Engineer: The target is a nuclear transport factor 2 family protein from Pseudomonadota: MTDLIKADFGIRQCHARFADAVWRQDAASFAGCFAEHGEWKIAGMHFAGRGKIEEAFGQLVGRCTRVHLVTGLPMLAVEGVEVLGRSSMTEFAWMPDGTQAISIGMYHDRYVEEAGQWLFRERFWSFKYRGPIDLSAELAPTPDYGVFPERPAPDEQTYVRKA

The starting minibinder, 79 residues long, is: GREELVALARREWERYRRENGVGDDRRYIRALRLFLPRFFVRQAELALGRPLSDSERIDAFLDGDEVAMEIALEHRRRR

Predicted starting complex, target first:
Amino acid sequence: MTDLIKADFGIRQCHARFADAVWRQDAASFAGCFAEHGEWKIAGMHFAGRGKIEEAFGQLVGRCTRVHLVTGLPMLAVEGVEVLGRSSMTEFAWMPDGTQAISIGMYHDRYVEEAGQWLFRERFWSFKYRGPIDLSAELAPTPDYGVFPERPAPDEQTYVRKA
Amino acid sequence: GREELVALARREWERYRRENGVGDDRRYIRALRLFLPRFFVRQAELALGRPLSDSERIDAFLDGDEVAMEIALEHRRRR
Repeated sequence: MTDLIKADFGIRQCHARFADAVWRQDAASFAGCFAEHGEWKIAGMHFAGRGKIEEAFGQLVGRCTRVHLVTGLPMLAVEGVEVLGRSSMTEFAWMPDGTQAISIGMYHDRYVEEAGQWLFRERFWSFKYRGPIDLSAELAPTPDYGVFPERPAPDEQTYVRKA
Repeated sequence: GREELVALARREWERYRRENGVGDDRRYIRALRLFLPRFFVRQAELALGRPLSDSERIDAFLDGDEVAMEIALEHRRRR
């Protein structure tokens, strides 16, 4: 019987690793969030297996300078040894030509445990919106934070008043 | 080439709008977002005369998405 509390923890880690890999544009880590024969279904396309997922992600993200994901908490239901999920996700994308886009949608997921790790057996994206936003202000020059649990050096104080 | 395909895509988008009653309201962006990537994928299929590879489909989809974003930004500035 699937222990939903332990599964929920592992699934939350899986979602966190997914979003982190996207920010770092780390195709190997992105594909590693999926089971060996996991499936990623987006925009009418279907990528089966880690190899195809890694290649597809690399190509998709290669069209962007940055991508930031905001992941909603997944609603979970046990189905035998697997878990089903539904979660909202918002994607902010910056393009090399300076255009910016927001994507809003829902993922319907199936999770499986492989070798002690909870992974996406299937991620199915259903978009609700993709189009412009106005994020024309420059982002703070924030470096890649590295692989978790690495952390950056402390920032300069952000609320110092000028004389 | 690509410039000709983009011009065709813009004409076909306007034709699609007229035929389907897509006005200048909040539904414009959604319709545009659905139309252009599909149009580019279809044109790539026709040009090659065979099913697209995954890589070819991603490229065609993204090319269409880029044009859709250009048109969406033009629309937003005018409204």

Where does it sit?

Analyst: Its third helix lies across the target's M45, F47 and L60, reaching R63 and P132, while its second helix meets the target's F127, Y129 and R130. Every structure and effect on binding here is computed, not measured.

Engineer: Do L62T and D65F, both in helix 3, make a better or a worse binder?

Analyst: A far worse one is predicted, with no reliable pose. Binder L62 rests against target L60 and R63, and binder D65 forms a salt bridge with target R130. Threonine offers less hydrophobic surface and phenylalanine has no charge, so either change could be responsible.

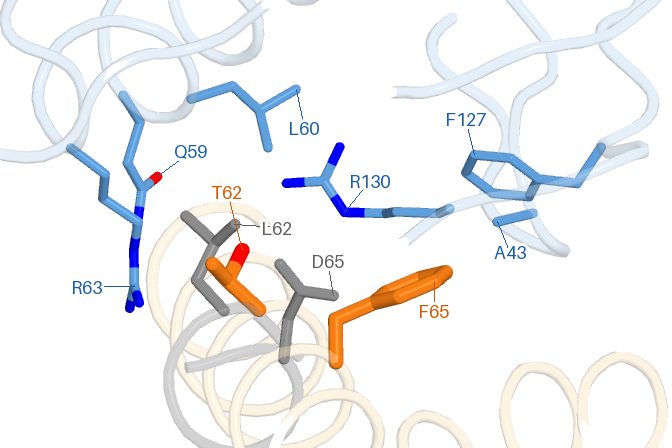
L62T and D65F near target L60, R63 and R130, with old side chains gray, new ones orange and target residues blue. Only one of the repeated predictions is pictured each time, with dashes for its possible hydrogen bonds; a bond that most other predictions lack is treated as absent in the text.

Engineer: Are I29W in helix 2 and D54E in helix 3 tolerated without loss of affinity?

Analyst: No, predicted affinity falls, and the variant's placement is uncertain. Binder I29 touches target Y129, while binder D54 lies against target F47 and pairs with K52. Both replacements are larger and may fit poorly.

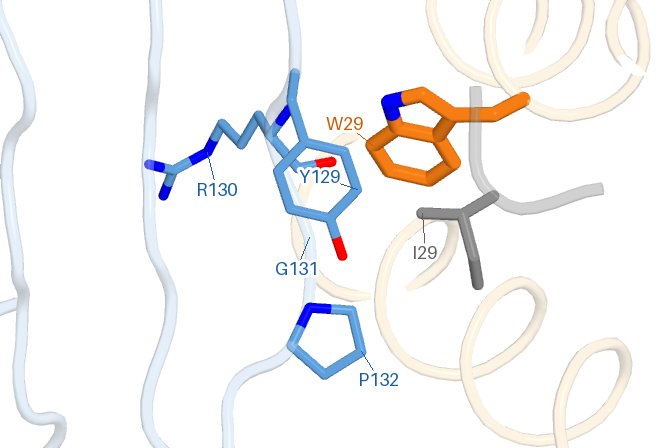
I29W beside target Y129, R130, G131 and P132.

Engineer: How do R33F and R42Q, in helix 2, compare with the running best?

Analyst: They are predicted to outperform it by a wide margin, and both carry forward. Binder R33 contacts target F127 and R130, putting two positive charges close together. F33 instead lies along target R130, G131 and P132, plausibly replacing repulsion with packing. Neither R42 nor Q42 holds a lasting contact here, though the gain belongs to the pair.

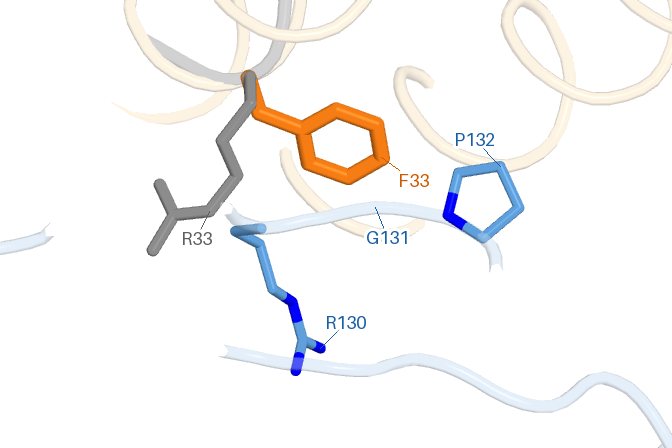
R33F near target R130, G131 and P132, with the earlier binder superimposed on the variant's pose.

Engineer: Is the binder better or worse with R30W in helix 2 and I58S in helix 3?

Analyst: Far worse, by prediction, with no dependable pose. Binder R30 touches target A140 and P141, and I58 nestles among target F47, A56, Q59 and L60. A small polar serine would leave that largely hydrophobic patch unfilled, though the bulky tryptophan may also hurt.

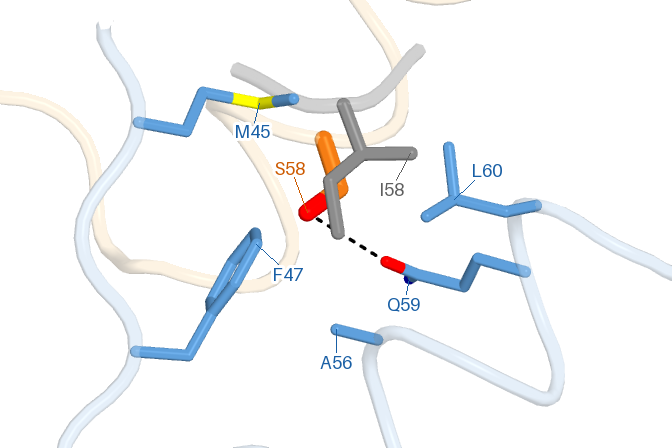
I58S among target M45, F47, A56, Q59 and L60.

Engineer: Does affinity survive R38I in helix 2 and R76Y in helix 3?

Analyst: No, it is predicted to drop. Binder R38 only grazes target A43, and R76 grazes P132 and I133. I38 reaches target T158, while Y76 hydrogen-bonds to target Y129 and touches P132 and D134. These added contacts don't explain the loss.

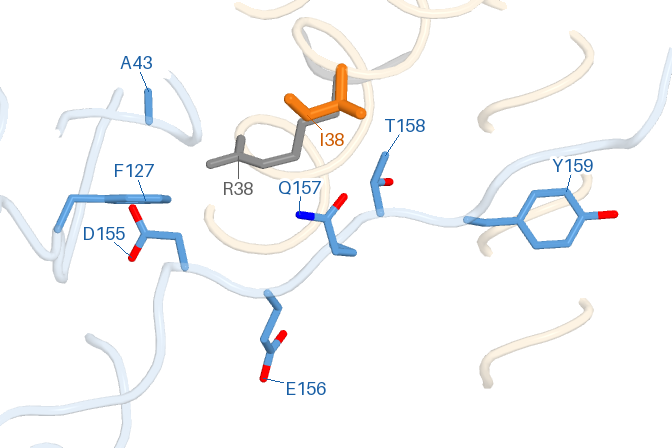
R38I near target A43, F127 and D155 through Y159.

Engineer: Evaluate F39R in helix 2 with E66D in helix 3.

Analyst: The variant probably underperforms the running best. Binder position 39 stays clear of the target, and D66 keeps E66's salt bridge to target R63. But the pose shifts: binder F33 gains target F127, binder D59 and D63 lose their bridges to target R63, and binder M69 leaves target A101. The shorter acid may pull the helix out of position.

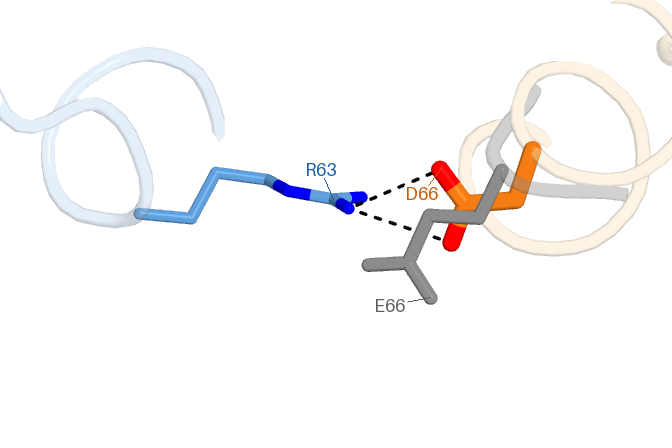
E66D beside target R63.

Engineer: Do R30V and F33H, in helix 2, help or hurt?

Analyst: Neither; predicted binding stays comparable, and the running best stands. Binder position 30 trades target A140 and P141 for Y129, L139 and A140. H33 gives up target G131 and P132 but still touches R130 and hydrogen-bonds to its backbone. Binder R76 also gains a bond to target I133's backbone. Perhaps position 33 mainly needs a ring without a full positive charge.

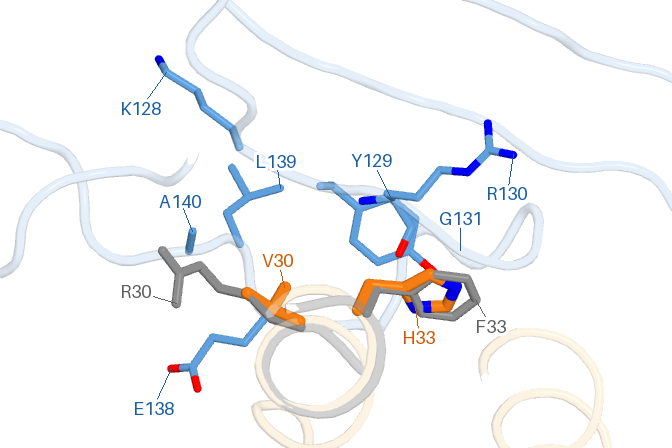
R30V and F33H near target K128 through G131 and E138 through A140.

Engineer: Are E12R in helix 1 and S55D in helix 3 tolerated?

Analyst: No, affinity is expected to decline. Binder position 12 has no persistent contact either way. Binder S55 hydrogen-bonds to target Q59 through both backbone and side chain, whereas D55 keeps only the backbone bond. The missing hydroxyl may matter, as may the charge reversal at 12.

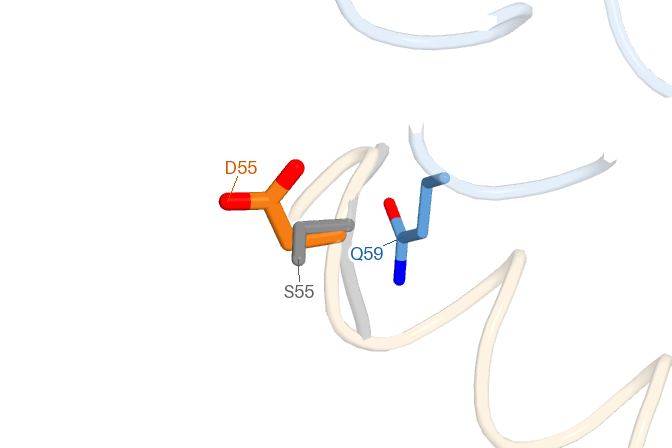
S55D beside target Q59.

Engineer: How do R38K and F39Y, in helix 2, fare against the running best?

Analyst: They probably fall short. Binder K38 loses R38's faint touch on target A43, neither ring at 39 engages the target, and binder R76 settles against target P132. The contacts offer no clear explanation.

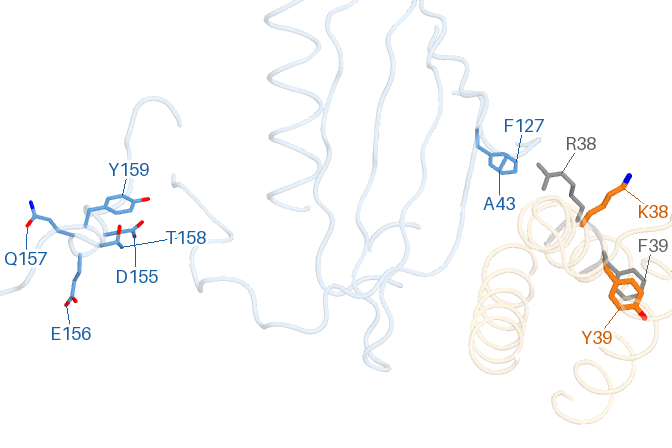
R38K and F39Y near target A43, F127 and D155 through Y159.

Engineer: Do R26Y, in the loop before helix 2, and F61Y in helix 3 make a better or a worse binder?

Analyst: A worse one, as modelled. Binder Y26 still touches target E138 but loses R26's backbone-to-backbone hydrogen bond with it, along with a complementary charge. Y61 keeps F61's contacts with target A43 and M45, which makes the loop change the likelier cause.

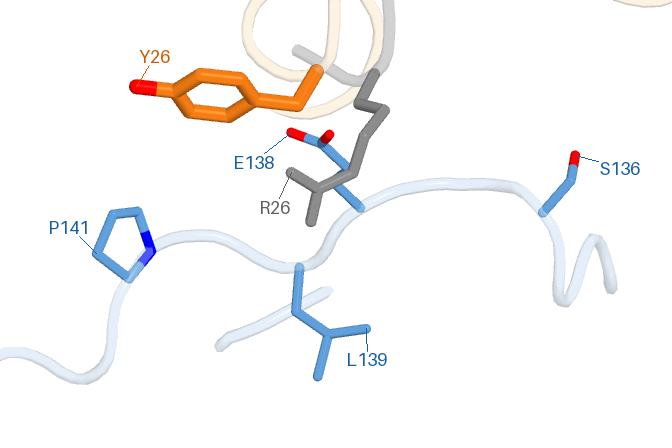
R26Y near target S136, E138, L139 and P141.

Engineer: Are I29V and L34R, in helix 2, tolerated without loss of affinity?

Analyst: Yes, predicted affinity even improves, and both join the running best. Binder V29 keeps target Y129 but releases A137. L34 has no regular partner at this stage, while R34 brushes target D155, and binder R76 bonds to target I133's backbone. Attraction to the acidic D155 may help, but such light contact explains little.

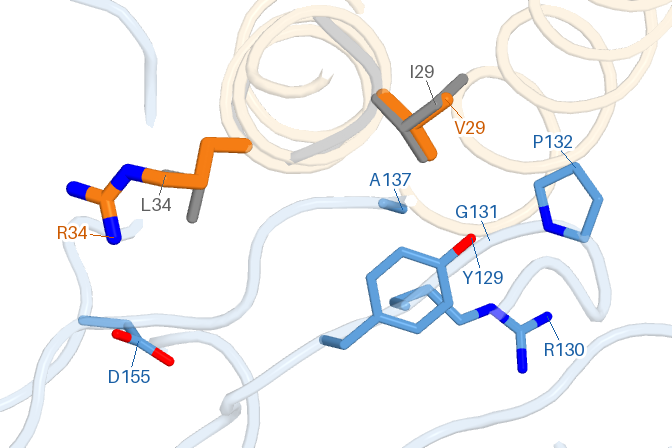
I29V and L34R near target Y129 through P132, A137 and D155.

Engineer: Evaluate F35H and E45A, both in helix 2.

Analyst: They probably underperform the running best, whose model now engages the target's C-terminal tail. Binder F35 leans on target Y159 and E45 skims T158; neither replacement keeps its contact. Binder E12 and R15 also lose target R161, suggesting a looser hold on the tail.

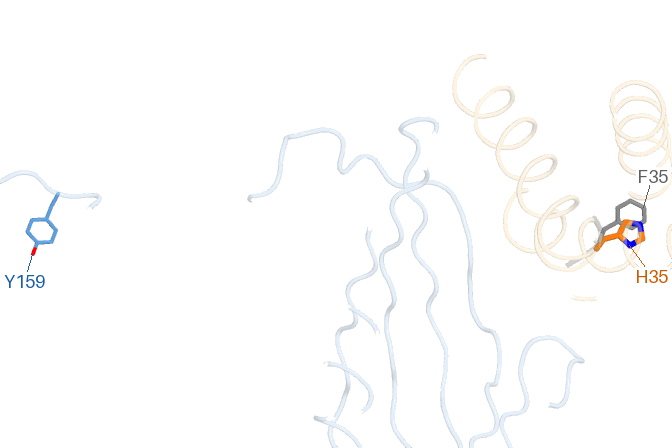
F35H beside target Y159.

Engineer: Is the binder better or worse with R26H in the loop and R38A in helix 2?

Analyst: Far worse, the prediction says. Binder H26 touches target E138 without the backbone bond. In the running best, binder R38 now forms a salt bridge with target D155, hydrogen-bonds to the backbones of E156 and Y159, and lies along T158. A38 merely contacts target Q157 and T158. Binder F39 and Q42 also lose target Y159, though R34 gains F127. R38 looks like the tail's anchor, but the loop change may share the blame.

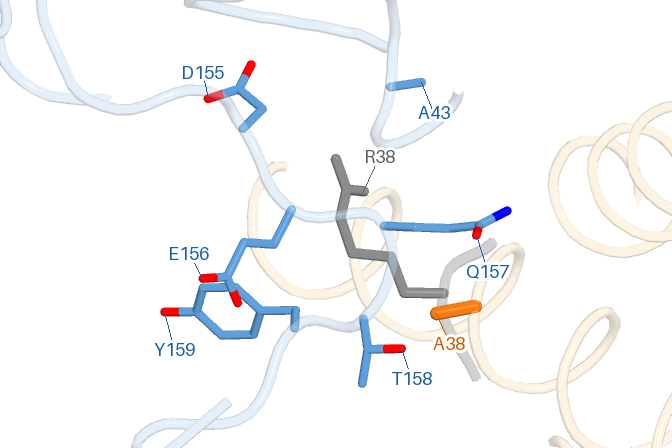
R38A near target A43 and D155 through Y159.

Engineer: Is affinity preserved with R15Y in helix 1 and D59W in helix 3?

Analyst: No, computed affinity decreases. Binder Y15 keeps contact with target R161 and removes a like-charge pairing. However, binder D59 hydrogen-bonds to target Q59 and bridges to target R63, whereas W59 only rests against the glutamine. Binder F33 also loses target P132, while R38 presses closer to target D155. The lost polar bonds plausibly outweigh any relief.

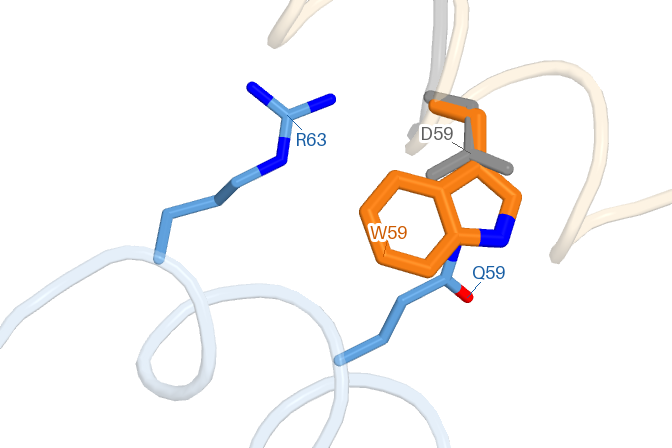
D59W beside target Q59 and R63.

Engineer: How do R57H and F61Y, in helix 3, compare with the running best?

Analyst: They probably match it, and are not kept. Binder H57 retains target M45, adds Y159 and hydrogen-bonds to T158. Y61 retains target A43 and M45 and adds T158. Binder R30 gains target E138, and binder V41 and E45 gain Y159, but E12 and R15 lose target R161. The gains and losses may cancel.

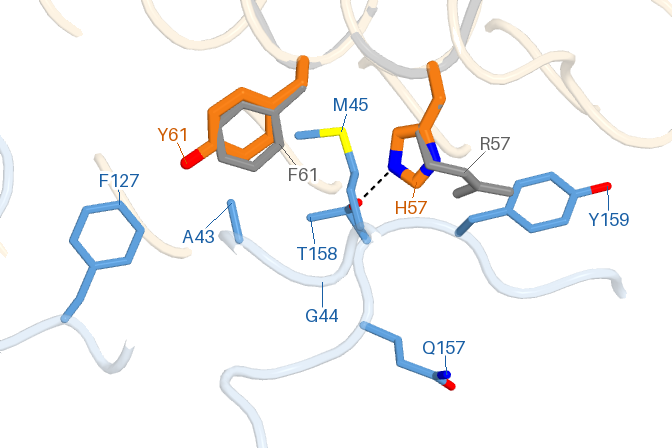
F61Y and R57H near target A43 through M45, F127 and Q157 through Y159.

Engineer: Which design is best overall?

Analyst: The one carrying I29V, R33F, L34R and R42Q, predicted to bind far better than the start, with a confidently modelled interface: GREELVALARREWERYRRENGVGDDRRYVRALFRFLPRFFVQQAELALGRPLSDSERIDAFLDGDEVAMEIALEHRRRR

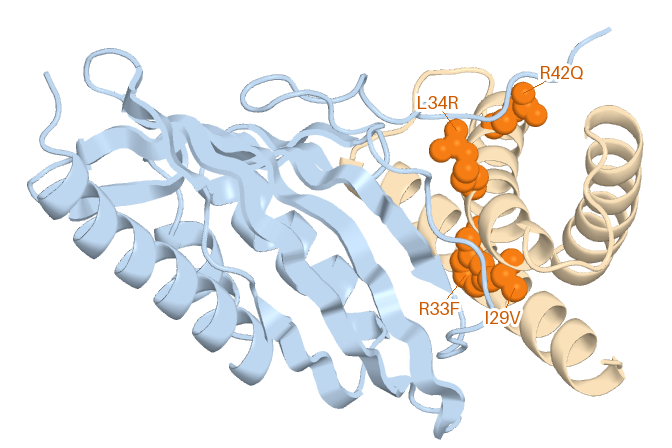
The final complex, with the target pale blue, the binder pale orange and side chains differing from the start as orange spheres.

Engineer: What does this target want from a binder?

Analyst: Since changes come in pairs, preferences at single positions are inferences. In helix 3, the predictions favor hydrophobic I58 and L62 against the patch around target F47 and L60, and an aromatic ring at 61 over target M45. Acids surround them: binder D54 for target K52, binder D59, D63 and E66 for target R63, and binder D65 for target R130. Binder S55 supplies a hydroxyl for target Q59, while binder M69, A72 and L73 cover target P132.

Around helix 2, they favor a neutral ring at 33 beside target R130, a compact hydrophobic residue at 29 against target Y129, and arginine at 26 by target E138. For the target's tail, they favor arginine at 38, with F35, F39 and Q42 gathered around target Y159 and R34 near target D155.

They argue against a positive charge at 33, small polar residues at 58 or 62, shortening the acid at 66, replacing R38, and trading the acids at 59 or 65 for aromatic bulk.